Antibody mutations at a sheet-and-loop site on a DUF3284 protein

This site asks an antibody to satisfy several kinds of chemistry at once. Its strands display greasy side chains among polar and charged ones, and the adjoining loops carry acidic residues. A binder has to cover the nonpolar patches without burying polar groups that then lack a partner. The target is a DUF3284 domain-containing protein from Absicoccus, possibly a single domain of it, and the binder is an antibody Fv. All structures and binding effects described here are predicted by computation, and none has been measured.

Target sequence: MEIQMKLKVSAHDFYTLLIQSLINDIQNVTHHTITEQELLGYRYKKKSTQRKGSMIKVHVKKLLPDQEYLVHFTTSIDKSILHYQLTSIDEKHCLVTYTEEYSRFDQQELPASSLRAQKRRAKKMIKAIEQSIIKNSKSKQ

Starting antibody: VH: QVKLVQSGAEVKKPGASVKVSCKASGYNITKHPFAWVRQAPGQGLEWIGEIIPVVDHTNYAQKFQGRATMTADTSTSTVYMELSSLRSEDTAVYYCARFIPGSQSLGVWGQGTTVTVSS VL: DIQMTQSPSSLSASVGDRVTITCQASQDIRGYLNWYQQKPGKAPKLLIYYTNYLESGVPSRFSGSGSGTDYTFTISSLQPEDIATYYCQQKMLRTSTFGGGTKVEIK

In silico complex, binder last:
Amino acid sequence: MEIQMKLKVSAHDFYTLLIQSLINDIQNVTHHTITEQELLGYRYKKKSTQRKGSMIKVHVKKLLPDQEYLVHFTTSIDKSILHYQLTSIDEKHCLVTYTEEYSRFDQQELPASSLRAQKRRAKKMIKAIEQSIIKNSKSKQ
Amino acid sequence: QVKLVQSGAEVKKPGASVKVSCKASGYNITKHPFAWVRQAPGQGLEWIGEIIPVVDHTNYAQKFQGRATMTADTSTSTVYMELSSLRSEDTAVYYCARFIPGSQSLGVWGQGTTVTVSS
Amino acid sequence: DIQMTQSPSSLSASVGDRVTITCQASQDIRGYLNWYQQKPGKAPKLLIYYTNYLESGVPSRFSGSGSGTDYTFTISSLQPEDIATYYCQQKMLRTSTFGGGTKVEIK
Repeated sequence: MEIQMKLKVSAHDFYTLLIQSLINDIQNVTHHTITEQELLGYRYKKKSTQRKGSMIKVHVKKLLPDQEYLVHFTTSIDKSILHYQLTSIDEKHCLVTYTEEYSRFDQQELPASSLRAQKRRAKKMIKAIEQSIIKNSKSKQ
Repeated sequence: QVKLVQSGAEVKKPGASVKVSCKASGYNITKHPFAWVRQAPGQGLEWIGEIIPVVDHTNYAQKFQGRATMTADTSTSTVYMELSSLRSEDTAVYYCARFIPGSQSLGVWGQGTTVTVSS
Repeated sequence: DIQMTQSPSSLSASVGDRVTITCQASQDIRGYLNWYQQKPGKAPKLLIYYTNYLESGVPSRFSGSGSGTDYTFTISSLQPEDIATYYCQQKMLRTSTFGGGTKVEIK
């Protein structure tokens, strides 16, 4: 599925939050301090919050500062590919193109209702990221 | 295979306007920003501006603000650039180009449109 | 507006030579620099984006480097088909600027 959203935050601020979130996740899970320069190609495992006892393999596939963020998530039964593409509109706005590709290894197709729900969740998530950035910006004033 | 096909050569008098078209084939133009770049005879490349069709947003180089107008027609997969109040120094080849997805670089270029401004 | 100063404006070199072209920006462009090749009568072709990423299908003899305001384009071993004019371009925010170009010729 794919969505596009115009946001009231810069591409730089959005990308920075994605990177900081990724660093925080890695450090919380692995207890290892990591820098942005070490992220590309990085692999780690974490426990699923949705399926107790399941592990999620995370692989950072592509990072292009302020432009592109691509991460693969793999479990024993499925794979998700999360892809952010950022277009700068001006100093305070960007366009986010978000793609999420989901596949099961048993090749079971997703119903149309699942795809609609996936889009709704993605829009909510991106709006929450936007609001977090806006809130942090106001705190620093 | 993505191709950008531009409208044909134009001859204009000073003070007139020109509108160059750029038709994209093989994809939805709302997925990518487009840019316009010109090149005067024997000169280098000059940035005119960009259009982001999905949000109907344009950015122009300061030199062209007030004279350049970029539009898009998603139903025909065509982007346009109109330049008004033409002068002899506007004589150039005008290129449209598409940004590579997820980058600020121009990966696909039209063939160019020669605009000649002479009295 | 960010000014781009590209050097040299022209050069002549022999087949097999290492060729180096530089671009200097008037302010920090944070790696948002692209390199294009243009042959006479043709549209420009993207070679390198975001300082050092090679576009698909571009030979590995082409490379880029740099940071901040100073960027370099290199052809490790010049080939006859590399006769062209090369342009740098910054695209950090809403607007963009090209360098003046470098015409590369074979001796």

Residues are numbered sequentially along each chain, not by an antibody numbering scheme. Each variant is made from, and compared with, the best design so far, called the parent.

Variant 1. The heavy-chain mutations T30L/P101Q replace residues in CDR-H1 and CDR-H3 that only graze the target, at Gln4 and Gln85 respectively. The variant is expected to bind about as well as the parent, which is kept. Leu30 remains marginal, while Gln101 rests against target Gln85 and hydrogen-bonds to it. An exposed hydrogen bond may gain little over bonding to water, though the paired mutations cannot be judged separately.

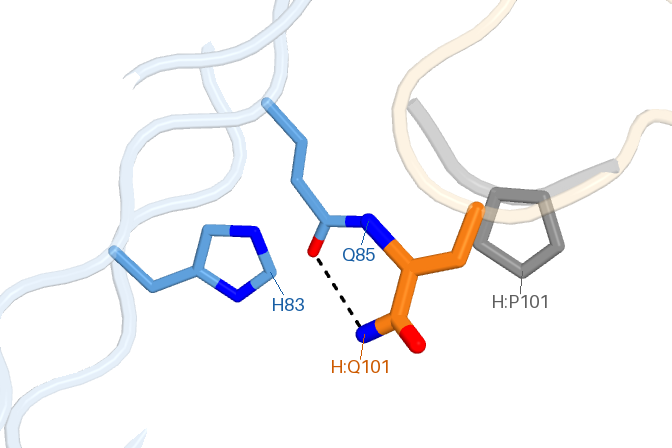
Heavy-chain P101Q is shown near target His83 and Gln85, with the old side chain gray, the new one orange and target residues blue. Here and below, any dashes link polar atoms that lie close in one sampled model; the text follows the consensus of the predictions, so the two can differ.

Variant 2. Light-chain Y32R changes a CDR-L1 tyrosine that hydrogen-bonds to target Asp66 and lies against Asp66 and Gln67. The result is expected to be a stronger binder and becomes the parent. Arg32 forms a salt bridge with Asp66 and a hydrogen bond to the backbone of target Pro65. A positive side chain able to engage both probably suits this acidic loop better than a neutral phenol. Heavy-chain contacts shift too, and Pro101 gains a backbone hydrogen bond to target Gln85.

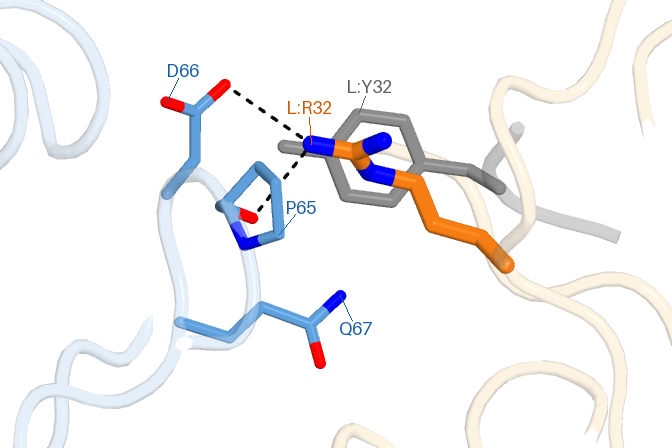
Light-chain Y32R is shown with target Pro65, Asp66 and Gln67.

Variant 3. Heavy-chain P101E replaces the proline whose backbone now bonds to target Gln85. This variant is expected to be a weaker binder, so the parent stays. Glu101 loses that bond and only brushes target Glu68 and Gln85. Placing a carboxylate near Glu68 plausibly adds repulsion with nothing to offset it.

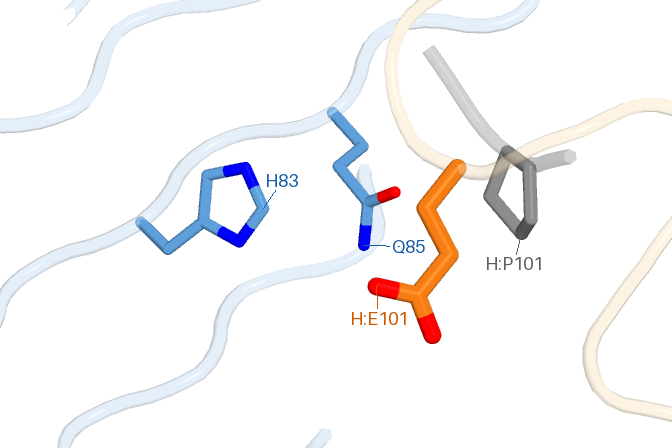
Heavy-chain P101E is shown beside target His83 and Gln85.

Variant 4. In CDR-L2, light-chain Y50R removes a ring that covers target Leu64, Pro65 and Gln67. A much weaker binder is expected, and the mutation is dropped. Arg50 touches the same residues and even hydrogen-bonds to Gln67 and the Pro65 backbone. However, light-chain Arg32 loses its own bond to Pro65, and heavy-chain His57 loses its bond to the target Ile89 backbone. The arginines may compete, and a flexible, charged chain is probably a poorer cover for leucine and proline than a ring.

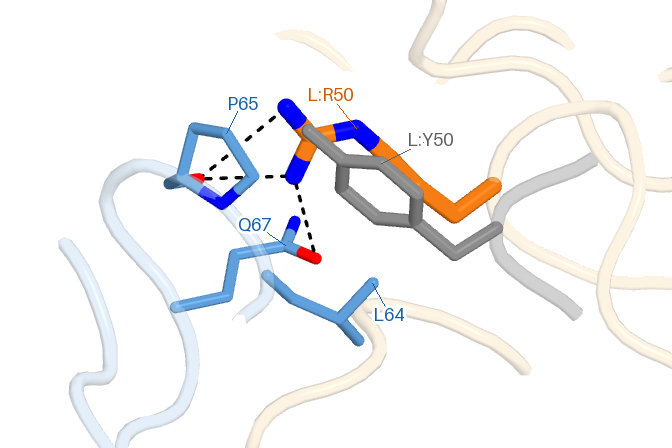
Light-chain Y50R is shown with target Leu64, Pro65 and Gln67.

Variant 5. Heavy-chain V55T alters a CDR-H2 valine that sits against target Lys6 and Ile89. The variant is expected to be a weaker binder and is set aside. Thr55 keeps the Lys6 contact but loses Ile89. Threonine has nearly the shape of valine, so the likely cost is a hydroxyl where the isoleucine favors a methyl group.

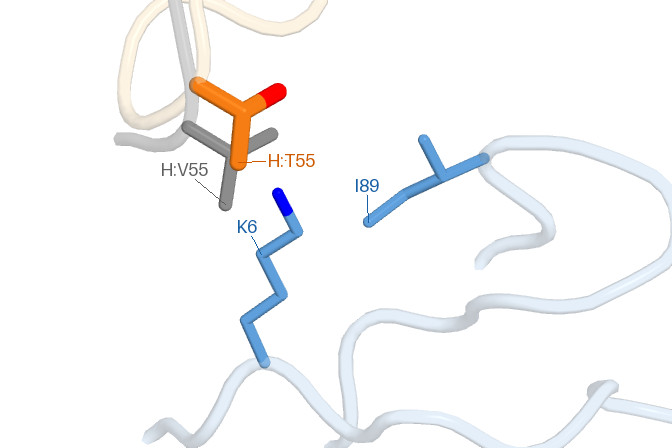
Heavy-chain V55T is shown with target Lys6 and Ile89.

Variant 6. Light-chain L93A shortens a CDR-L3 leucine that leans on target Glu91. Expected binding is essentially unchanged, and the parent is retained. Ala93 has only a glancing contact with target Ser88, which suggests that the leucine contributes little.

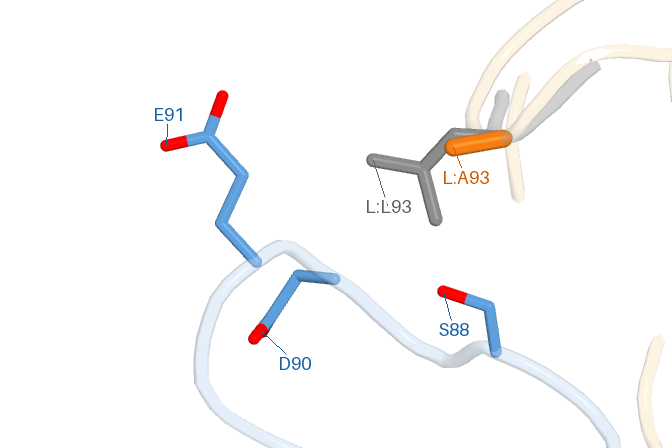
Light-chain L93A is shown near target Ser88, Asp90 and Glu91.

Variant 7. Heavy-chain P101A again replaces the proline that bonds through its backbone to target Gln85. The variant is expected to be neither a stronger nor a weaker binder, so the parent stands. Ala101 preserves the backbone bond, and the proline ring itself appears dispensable.

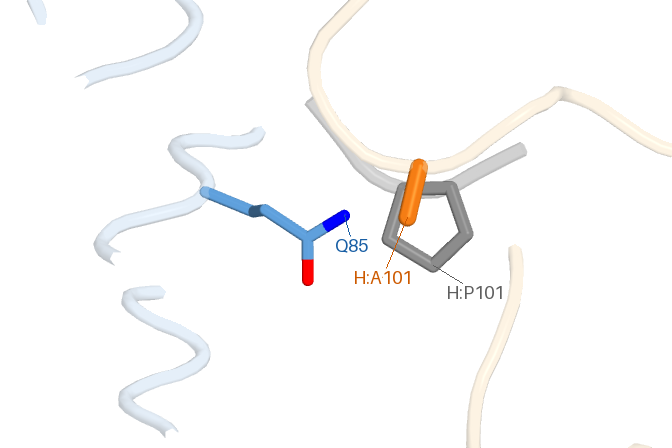
Heavy-chain P101A is shown with target Gln85.

Variant 8. Heavy-chain G102S/Q104L changes CDR-H3 at Gly102, which skims target Leu64, Gln67, Glu68 and Gln85, and at Gln104, which rests on Gln67. The pair is expected to give a much weaker binder and is discarded. Ser102 hydrogen-bonds to Glu68 and contacts Gln85, and Leu104 still meets Gln67. Yet heavy-chain Pro101 loses its bond to Gln85, and light-chain Arg32 its bond to Pro65. The loop may need glycine's compactness or glutamine's polarity, but this variant cannot tell us which.

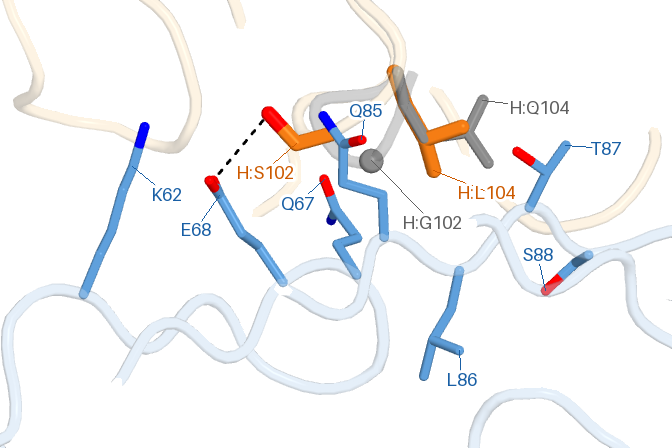
Heavy-chain G102S/Q104L is shown with nearby target residues, including Gln67, Glu68, Gln85 and Leu86.

Variant 9. Light-chain Y49I replaces a framework tyrosine that hydrogen-bonds to target Lys62 and lies against Lys62 and Leu64. A weaker binder is expected, and the parent is kept. Ile49 makes no lasting contact with the target, probably because it lacks both the reach and the hydroxyl of tyrosine. Framework residues can be part of the binding surface too.

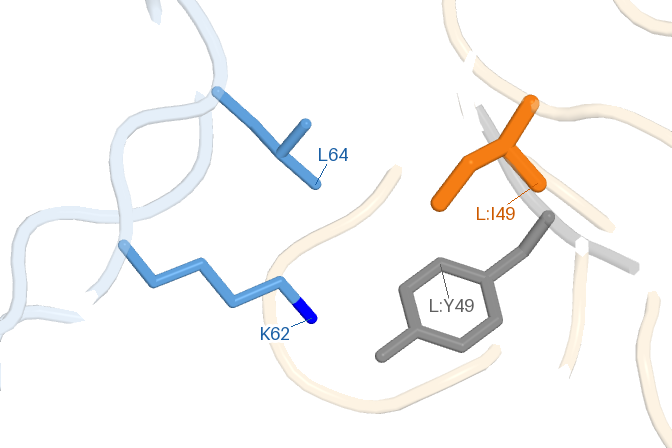
Light-chain Y49I is shown with target Lys62 and Leu64.

Variant 10. Light-chain Y53R exchanges a CDR-L2 ring that also touches target Lys62 and Leu64. This one is expected to be a comparable binder and is not carried forward. Arg53 keeps the Leu64 contact and bonds to the backbone of target Leu63, while light-chain Tyr49 loses its bond to Lys62 and heavy-chain Pro101 its bond to Gln85. The gains and losses may simply cancel.

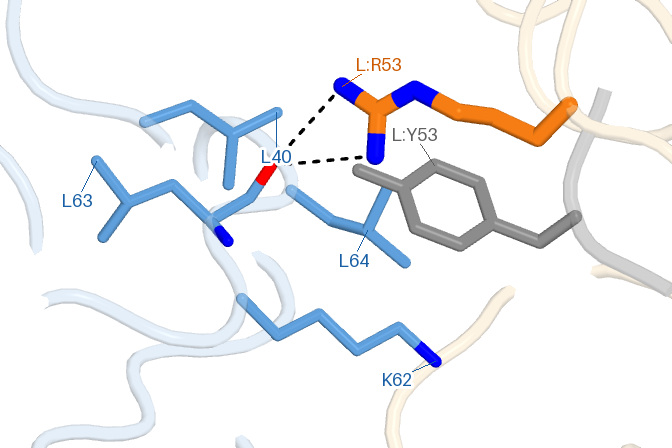
Light-chain Y53R is shown with target Leu40, Lys62, Leu63 and Leu64.

Variant 11. Light-chain R94V removes a CDR-L3 arginine that forms a salt bridge with target Glu91. The variant is expected to be a stronger binder and takes over as the parent. Val94 settles against target Ser88, and heavy-chain Thr30 and Asn59 gain hydrogen bonds to target Gln4 and the Ile89 backbone, respectively. An exposed salt bridge is often worth little, and a compact side chain may let the antibody sit better on the strand.

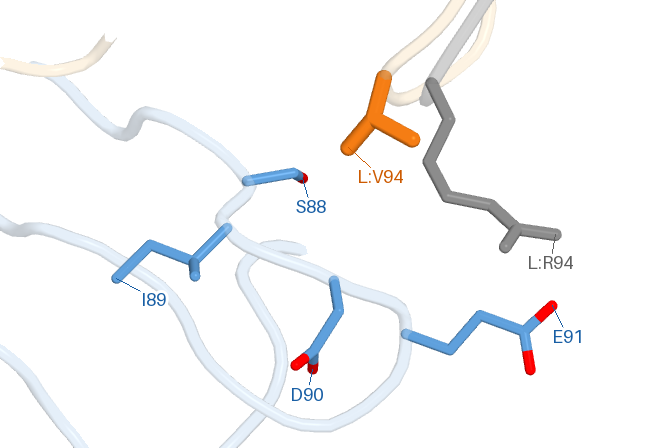
Light-chain R94V is shown along target Ser88, Ile89, Asp90 and Glu91.

Variant 12. The mutations P101L/L93F, in the heavy chain and light chain respectively, replace residues that now make only faint contact: Pro101 with target Gln85, and Leu93 with target Ser88 and Glu91. Together they are expected to make a stronger binder, which becomes the parent. Leu101 lies against target Gln85 and Thr97 and restores the backbone bond to Gln85, while Phe93 spreads across Ser88, Asp90 and Glu91. Heavy-chain Gly102 and Gln104 gain hydrogen bonds to target Gln67 and the Leu86 backbone, though Thr30 loses its bond to Gln4. Larger side chains probably fill loosely covered space, but neither mutation can be credited alone.

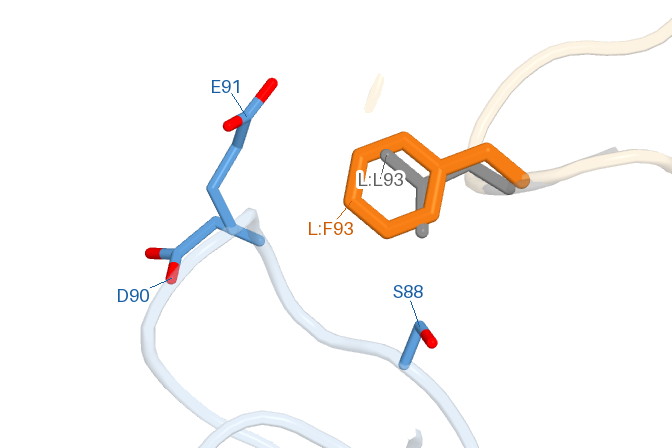
Light-chain L93F is shown with target Ser88, Asp90 and Glu91.

Variant 13. Heavy-chain I52L/L101S changes Ile52, which contacts target Ile89, and Leu101, which covers target Gln85 and Thr97. This combination is expected to be a weaker binder and is not adopted. Leu52 meets target Thr87 instead of Ile89, Ser101 hardly reaches Gln85, and the CDR-H3 bonds from Gly102 to Gln67 and from Gln104 to Leu86 disappear. Lost nonpolar contact at either position could be responsible.

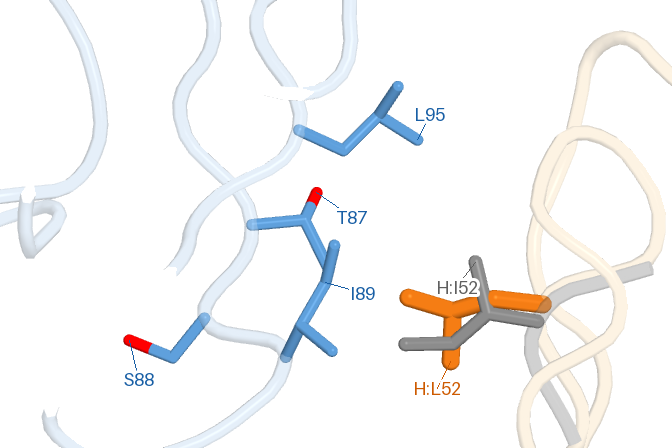
Heavy-chain I52L is shown with target Thr87, Ser88, Ile89 and Leu95.

Variant 14. Light-chain V94T adds polarity to the residue resting on target Ser88. No real change in binding is expected, and the parent remains. Thr94 keeps the same contact, suggesting that compact shape matters more here than greasiness. The same swap at heavy-chain position 55 faces an isoleucine rather than a serine, which may explain the different outcome.

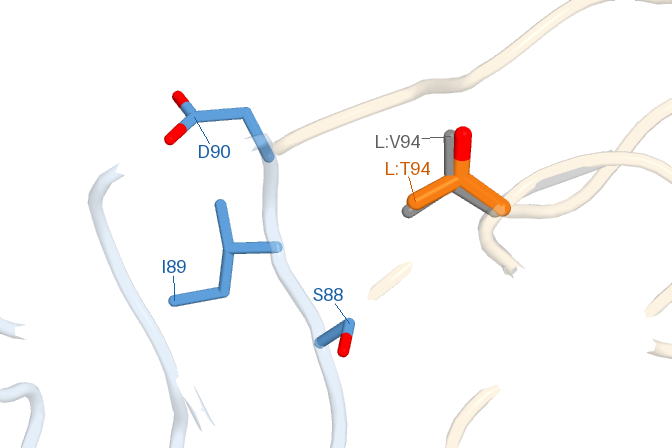
Light-chain V94T is shown beside target Ser88, Ile89 and Asp90.

The best design overall is variant 12, carrying heavy-chain P101L and light-chain Y32R/L93F/R94V. It is expected to be a much stronger binder than the starting antibody, and its interface is modelled with confidence.

Final antibody: VH: QVKLVQSGAEVKKPGASVKVSCKASGYNITKHPFAWVRQAPGQGLEWIGEIIPVVDHTNYAQKFQGRATMTADTSTSTVYMELSSLRSEDTAVYYCARFILGSQSLGVWGQGTTVTVSS VL: DIQMTQSPSSLSASVGDRVTITCQASQDIRGRLNWYQQKPGKAPKLLIYYTNYLESGVPSRFSGSGSGTDYTFTISSLQPEDIATYYCQQKMFVTSTFGGGTKVEIK

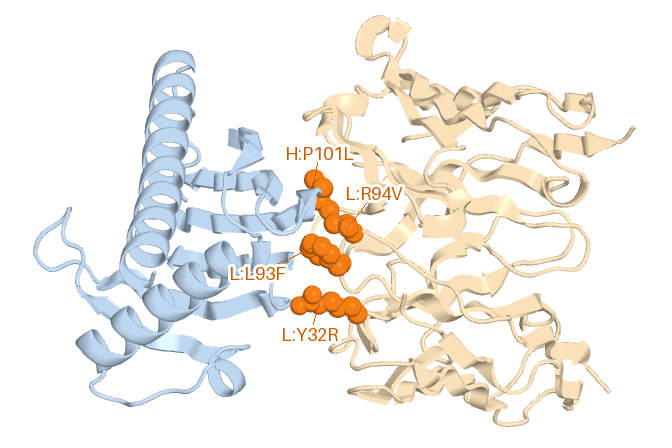
The final complex is shown with the target pale blue, the binder pale orange and side chains that differ from the start as orange spheres.

For this target, the predictions favor a positive side chain at light-chain position 32, facing target Asp66, and tyrosines at light-chain 49 and 50, covering the target stretch from Lys62 to Gln67. Light-chain 53 accepts tyrosine or arginine. Target Ile89 is best served by nonpolar contact from heavy-chain Val55, probably helped by Ile52, while heavy-chain His57 and Asn59 bond to its backbone. Against target Ser88, light-chain 94 suits a compact residue such as valine or threonine. Heavy-chain Leu101 and light-chain Phe93 are favored as a pair, with heavy-chain Gly102 and Gln104 left in place.

The predictions argue against glutamate at heavy-chain 101, threonine at heavy-chain 55, isoleucine at light-chain 49 and arginine at light-chain 50 or 94. They also caution against prizing a hydrogen bond or salt bridge on sight, since its worth seems to depend on what it displaces.